# Fitting a minibinder to a chemoreceptor zinc-binding domain

A helical surface that mixes glycines, nonpolar side chains and positive charges poses a chemical problem: a partner must cover it closely without stranding charged groups away from water. Here that surface belongs to a bacterial chemoreceptor zinc-binding domain-containing protein, and the partner is a 75-residue minibinder.

Target: MLHSEEIKNTIGAHGIWKQRLRRAIESGNGDFTVDKIKVDHQCDFGKWLHSLSSDEKNSPHWHNIQQLHAKFHIEAARLFELATQGKQQEALDAMLIGGDFARLSGQLTMAMVKWKSTIT

Starting binder: SIADFIEEDFEEAANSPDRIEDFIDLATDIYDTLSDDDDDDDDDDDVEAKRLLRPLLRIARRIYRRLLRRRRRRR

Every structure and binding effect here is computed, not measured. Each design is made from the running best, initially the starting binder, and its substitutions are dropped unless stated otherwise. Target residues are marked "target"; all others are the binder's.

## The binder's helices and the target face

Q: The starting binder has no reliable placement, so its contacts are unknown. Could you tell me whether F5L+D46E loses or gains predicted affinity?

A: It loses predicted affinity. Its placement is also uncertain, so no contact explains why.

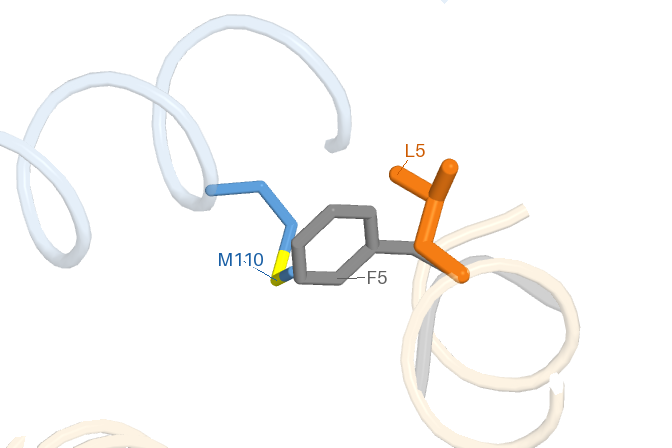
F5L near target M110, with the old binder laid onto the new pose, the old side chain gray, the new orange and target residues blue. Each close-up shows one of several predicted models, with close polar atoms joined by dashes; the text counts only contacts that most of the models share.

Q: I2, D29 and T33 likewise have no known partners. Is I2F+D29Q+T33Y deleterious to binding?

A: Yes, it is predicted to be. The binder still finds no convincing position, leaving the cause open.

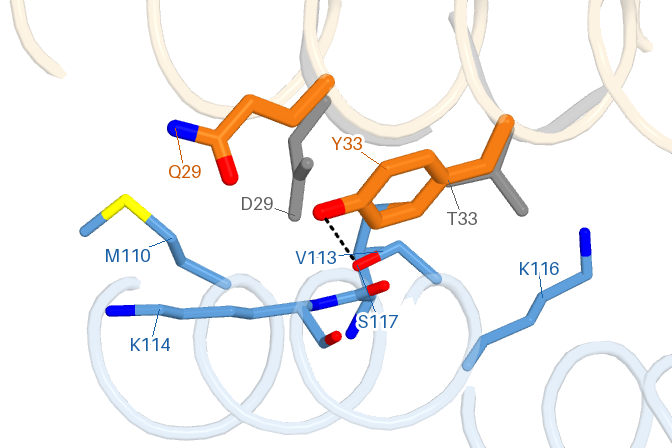
D29Q+T33Y near target M110, V113 and K114, with the old binder laid onto the new pose.

Q: D22 in helix 2 and D46 in helix 3 have no established contacts. Would D22I+D46E make the binder bind any differently?

A: Yes, far more strongly by prediction, and both substitutions are carried forward. The binder now docks, with I22 against target G15 and I16, and E46 forming a salt bridge with target K114. Glycine leaves an exposed patch that isoleucine probably covers better than a charged aspartate. D46E also appeared in a losing design, but neither substitution is tested alone.

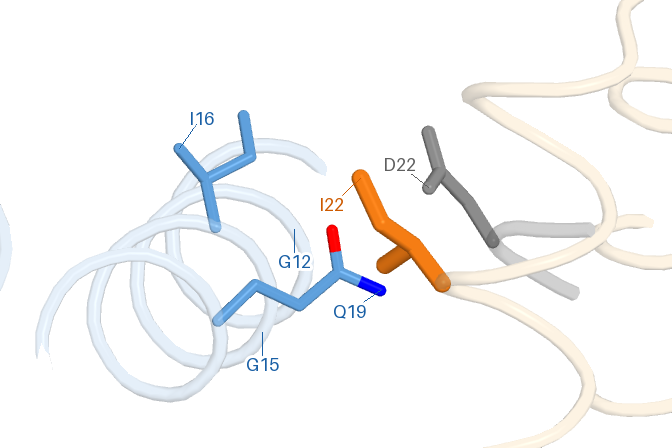
D22I beside target G12, G15, I16 and Q19.

## Around target G15 and K18

Q: S1 has no lasting contact, D25 pairs with target K18 and R22, and D32 rests on target I97. Following S1W+D25W+D32L, how does binding compare with the running best?

A: Predicted binding is far worse, and the placement becomes unreliable. Tryptophan may be too bulky beside the two basic side chains, though the other substitutions could contribute.

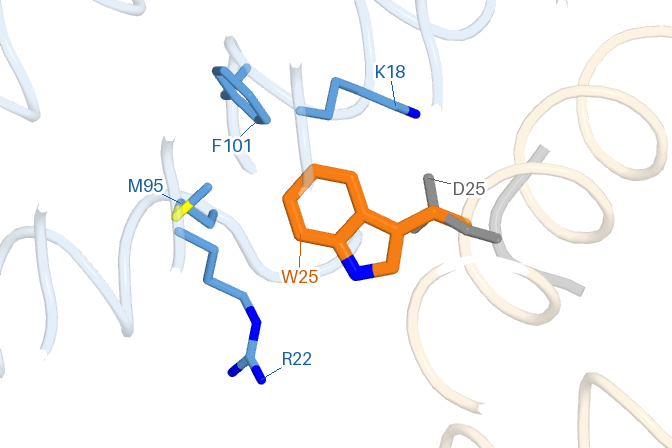
D25W among target K18, R22, M95 and F101.

Q: E8 and E12 in helix 1 pair with target K8, while I22 covers target G15 and I16. Does E8Q+E12L+I22V lose or gain affinity?

A: It loses computed affinity. Q8 makes no lasting contact, L12 only grazes target K8, and V22 keeps only target G15. Lost charge pairing and reduced packing are both plausible causes.

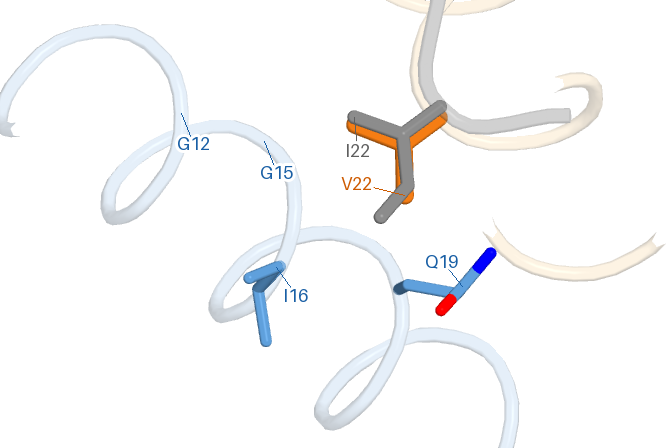
I22V beside target G15 and I16.

Q: S1 lies free of the target, and I22 sits on target G15 and I16. Is S1F+I22Q deleterious?

A: Yes, by prediction. F1 reaches target S117, F5 adds target K116 and D29 adds target T109, but Q22 and L26 both lose target G15. Covering that glycine seems to matter more than the added contacts.

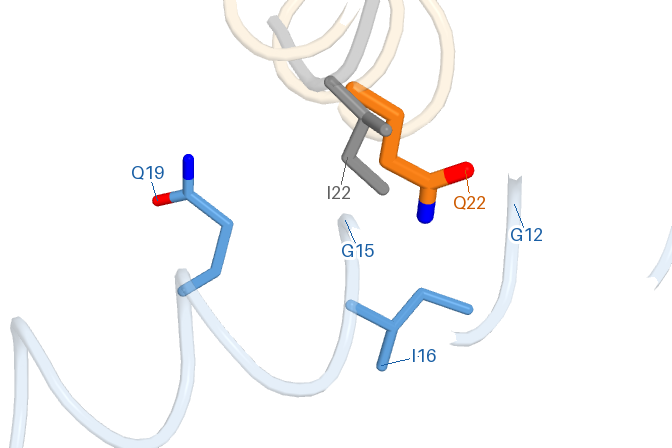
I22Q near target G15, I16 and Q19.

Q: E21 touches target Q19 and pairs with target R23, D25 pairs with target K18 and R22, and L34 meets target M110. Would E21L+D25E+L34I change binding?

A: Essentially no change is predicted, so the running best stays. E25 and I34 keep their partners, as might be expected of conservative swaps. L21 and E8 lose salt bridges, perhaps offset by L26 reaching target I11 and D29 hydrogen-bonding to target T109.

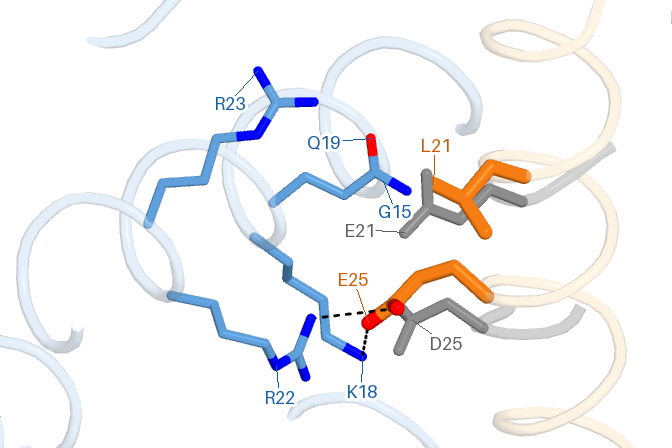
E21L+D25E facing target K18, Q19, R22 and R23.

Q: D25 pairs with target K18 and R22, I30 lies against target T109 and M110, and E46 pairs with target K114. How does the binder compare following D25S+I30R+E46F?

A: Its modelled binding is far worse, with no dependable placement. Removing two acids and putting arginine at a packing position probably suits this basic surface poorly.

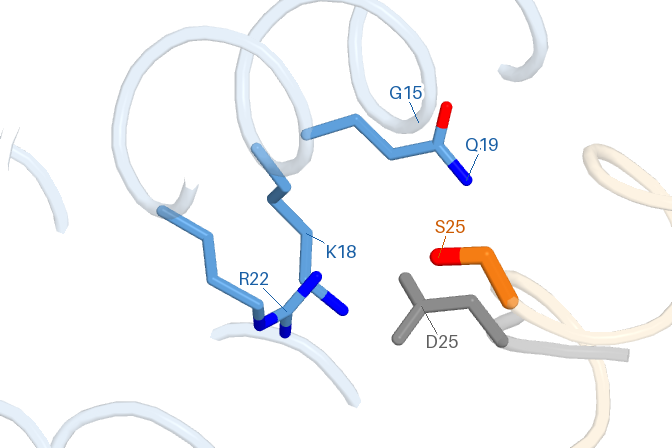
D25S near target K18 and R22, with the variant laid onto the earlier design's pose.

Q: L26 covers target G15, D29 engages target K18, S105 and G106, and I63 has no regular partner. Does L26D+D29N+I63E gain or lose affinity?

A: It is predicted to lose affinity. D26 takes over the salt bridge to target K18, while N29 keeps a hydrogen bond to target S105 and touches target A102. The relocated charge apparently cannot replace leucine's packing.

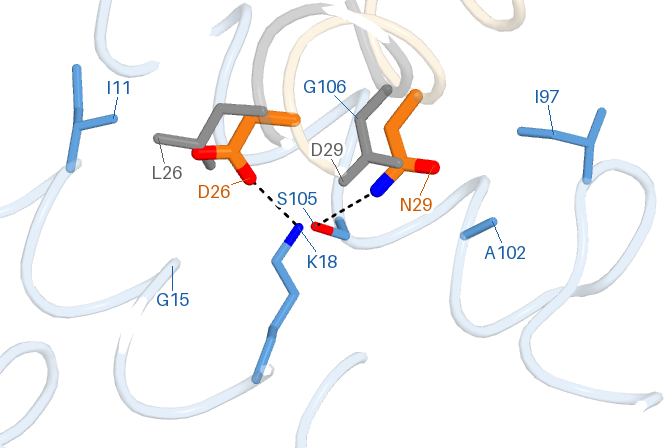
L26D+D29N among target G15, K18, A102 and S105.

## The flanks and centre of the site

Q: E8 pairs with target K8, E21 meets target Q19 and R23, and L34 touches target M110. Is E8D+E21D+L34F deleterious?

A: Yes, computed binding weakens. Both salt bridges disappear, probably because aspartate has less reach than glutamate. F34 stays on target M110, but I2 loses target V113.

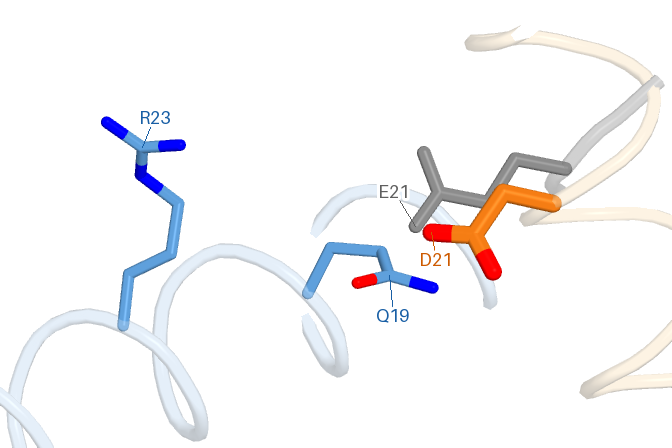
E21D opposite target Q19 and R23.

Q: F5 rests on target I11 and V113, D25 pairs with target K18 and R22, and I30 meets target T109 and M110. Would F5Y+D25S+I30V bind any differently?

A: Yes, more strongly by prediction, and all three are carried forward. Y5 adds target K116, S25 hydrogen-bonds to target K18, V30 keeps its partners, and E21 gains a hydrogen bond to target Q19. These additions may outweigh the lost salt bridges, although no single substitution can be credited. D25S, earlier part of a large loss, is tolerated in this company.

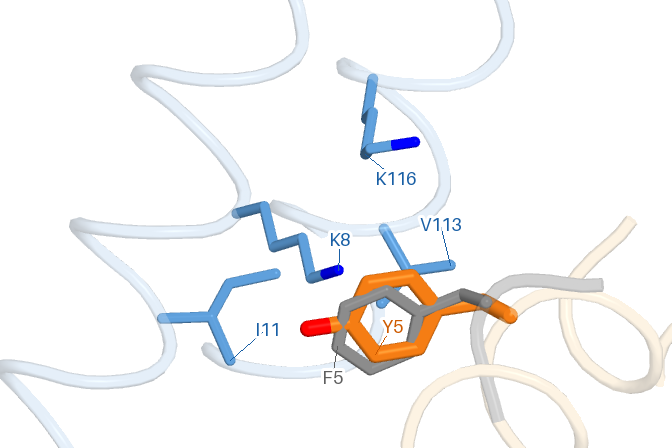
F5Y among target K8, I11, V113 and K116.

Q: I22 covers target G15 and I16, L26 shares that glycine, and E46 pairs with target K114. Following I22V+L26F+E46I, how does binding compare?

A: It is computed to be far worse. V22 lies on target G12 and I16, F26 on target I11 and T109, and I46 has no stable partner. T28 and V30 also lose contacts. Uncovering the glycine and breaking the salt bridge probably both hurt.

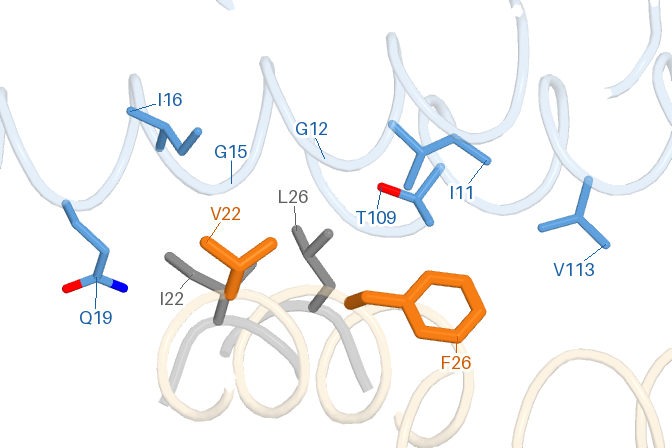
I22V+L26F near target I11, G12, G15, I16 and T109.

Q: D29 engages target K18 and S105, T33 lies on target G106, Q107 and M110, and D36 brushes target R103. Does D29E+T33I+D36E lose or gain affinity?

A: Neither, by prediction, and the running best stands. E29 adds target A102 and I33 adds target R103. The existing contacts survive, probably because the charges and the branched shape are preserved.

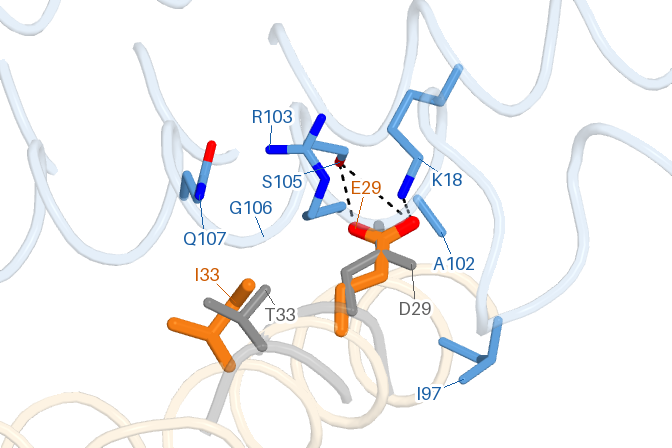
D29E+T33I near target K18, A102, R103 and S105.

Q: Y5 touches target I11, V113 and K116, and L26 covers target G15. Is Y5F+L26D deleterious?

A: Yes, the predicted loss is large. F5 trades target K116 for target K8, and D26 leaves the glycine to pair with target K18. Again a salt bridge seems a poor exchange for leucine, and losing the tyrosine may add to the cost.

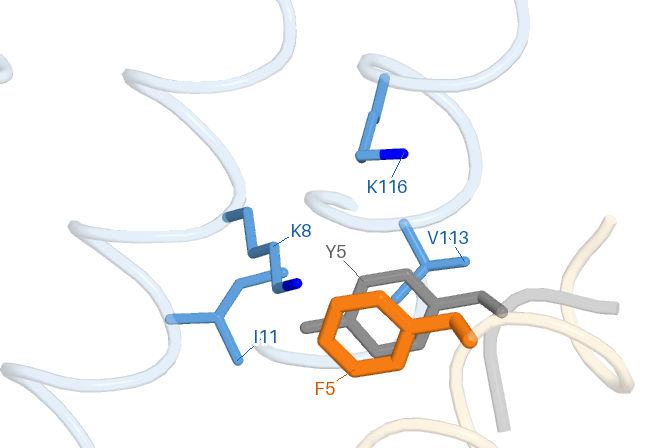
Y5F among target K8, I11, V113 and K116.

Q: L26 sits over target G15, and D32 against target I97. Would L26D+D32G alter binding?

A: Yes, modelled binding is weaker. D26 pairs with target K18, S25 loses its hydrogen bond there, and Y5 loses target K116. G32 scarcely reaches target I97. Every design containing L26D loses ground, suggesting that charge is unwelcome here, though glycine may also loosen the helix.

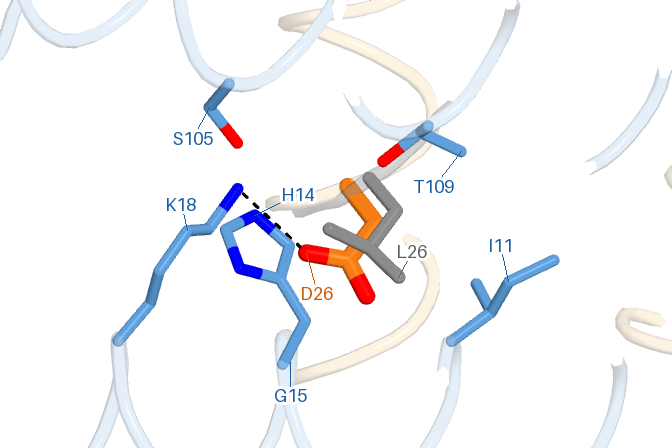
L26D near target I11, H14, G15 and K18.

## Along the helix bearing target M110

Q: S25 hydrogen-bonds to target K18, T33 meets target G106, Q107 and M110, and L34 shares that methionine. How does the binder compare following S25G+T33L+L34Y?

A: It is expected to bind far worse and cannot be placed reliably. Glycine removes a hydroxyl, and the larger side chains may crowd the target helix, but no contacts confirm this.

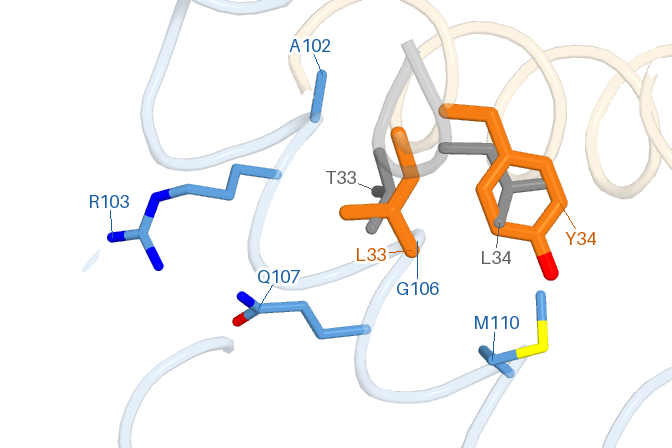
T33L+L34Y near target G106, Q107 and M110.

Q: S1 has no lasting partner, Y5 meets target I11, V113 and K116, and L26 covers target G15. Does S1Y+Y5F+L26E gain or lose affinity?

A: Predicted affinity falls sharply. Y1 reaches target V113, K114 and S117, and E8 pairs with target K116. However, F5 loses target K116, E26 only skims the glycine patch, and E46 loses its salt bridge. New contacts at the edge seem unable to repay a disturbed centre.

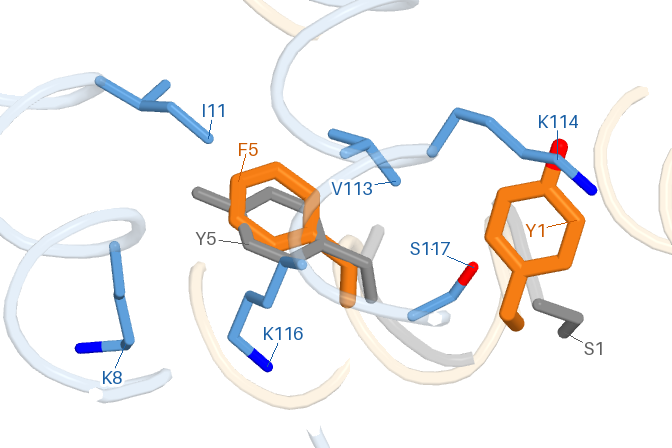
S1Y+Y5F near target I11, V113, K114, K116 and S117.

Q: A3 in helix 1 and D42 in a loop make no sustained contact, while T33 lies on target G106, Q107 and M110. Is A3V+T33V+D42L deleterious?

A: No, it is predicted to be advantageous, and all three are kept. V33 retains the same partners, while V3 and L42 stay off the interface. Swapping a hydroxyl for a methyl may suit this patch, but the unchanged contacts do not explain the gain.

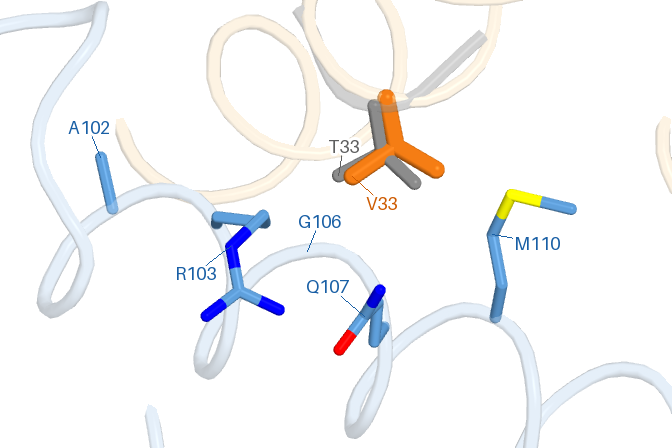
T33V beside target G106, Q107 and M110.

## The whole interface

The overall best design carries A3V+F5Y+D22I+D25S+I30V+T33V+D42L+D46E. It is predicted to bind far better than the start, with a confidently modelled interface.

Final binder: SIVDYIEEDFEEAANSPDRIEIFISLATDVYDVLSDDDDDDLDDDEVEAKRLLRPLLRIARRIYRRLLRRRRRRR

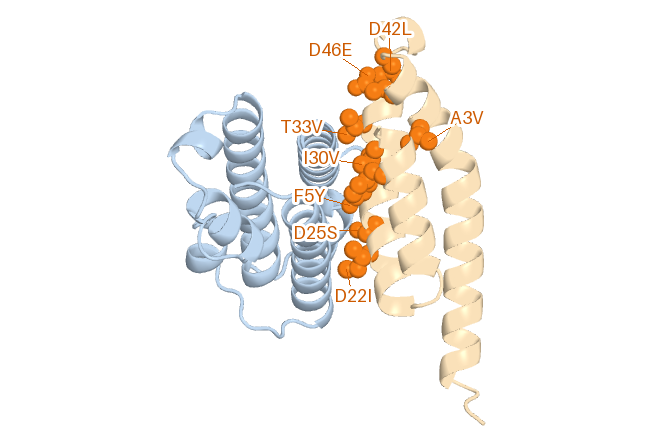
The final complex, with the target pale blue, the binder pale orange and side chains that differ from the start as orange spheres.

The predictions favor an aliphatic stripe on helix 2: I22 and L26 over target G15, and V30, V33 and L34 around target M110. Side chains branched close to the backbone appear to suit position 33. From helix 1, I2 meets target V113, and tyrosine at 5 spans target I11, V113 and K116.

Around this core, they favor acids that reach the target's positive charges: E8 and E12 to target K8, E21 to target R23, D29 to target K18, and E46 to target K114. Position 25 accepts serine or an acid.

Since substitutions always come in groups, the warnings are inferences. The predictions disfavor charge or an aromatic ring at 26, a smaller or polar residue at 22, tryptophan or glycine at 25, arginine at 30, aromatics at 34, and shortening or removing several of the outer glutamates.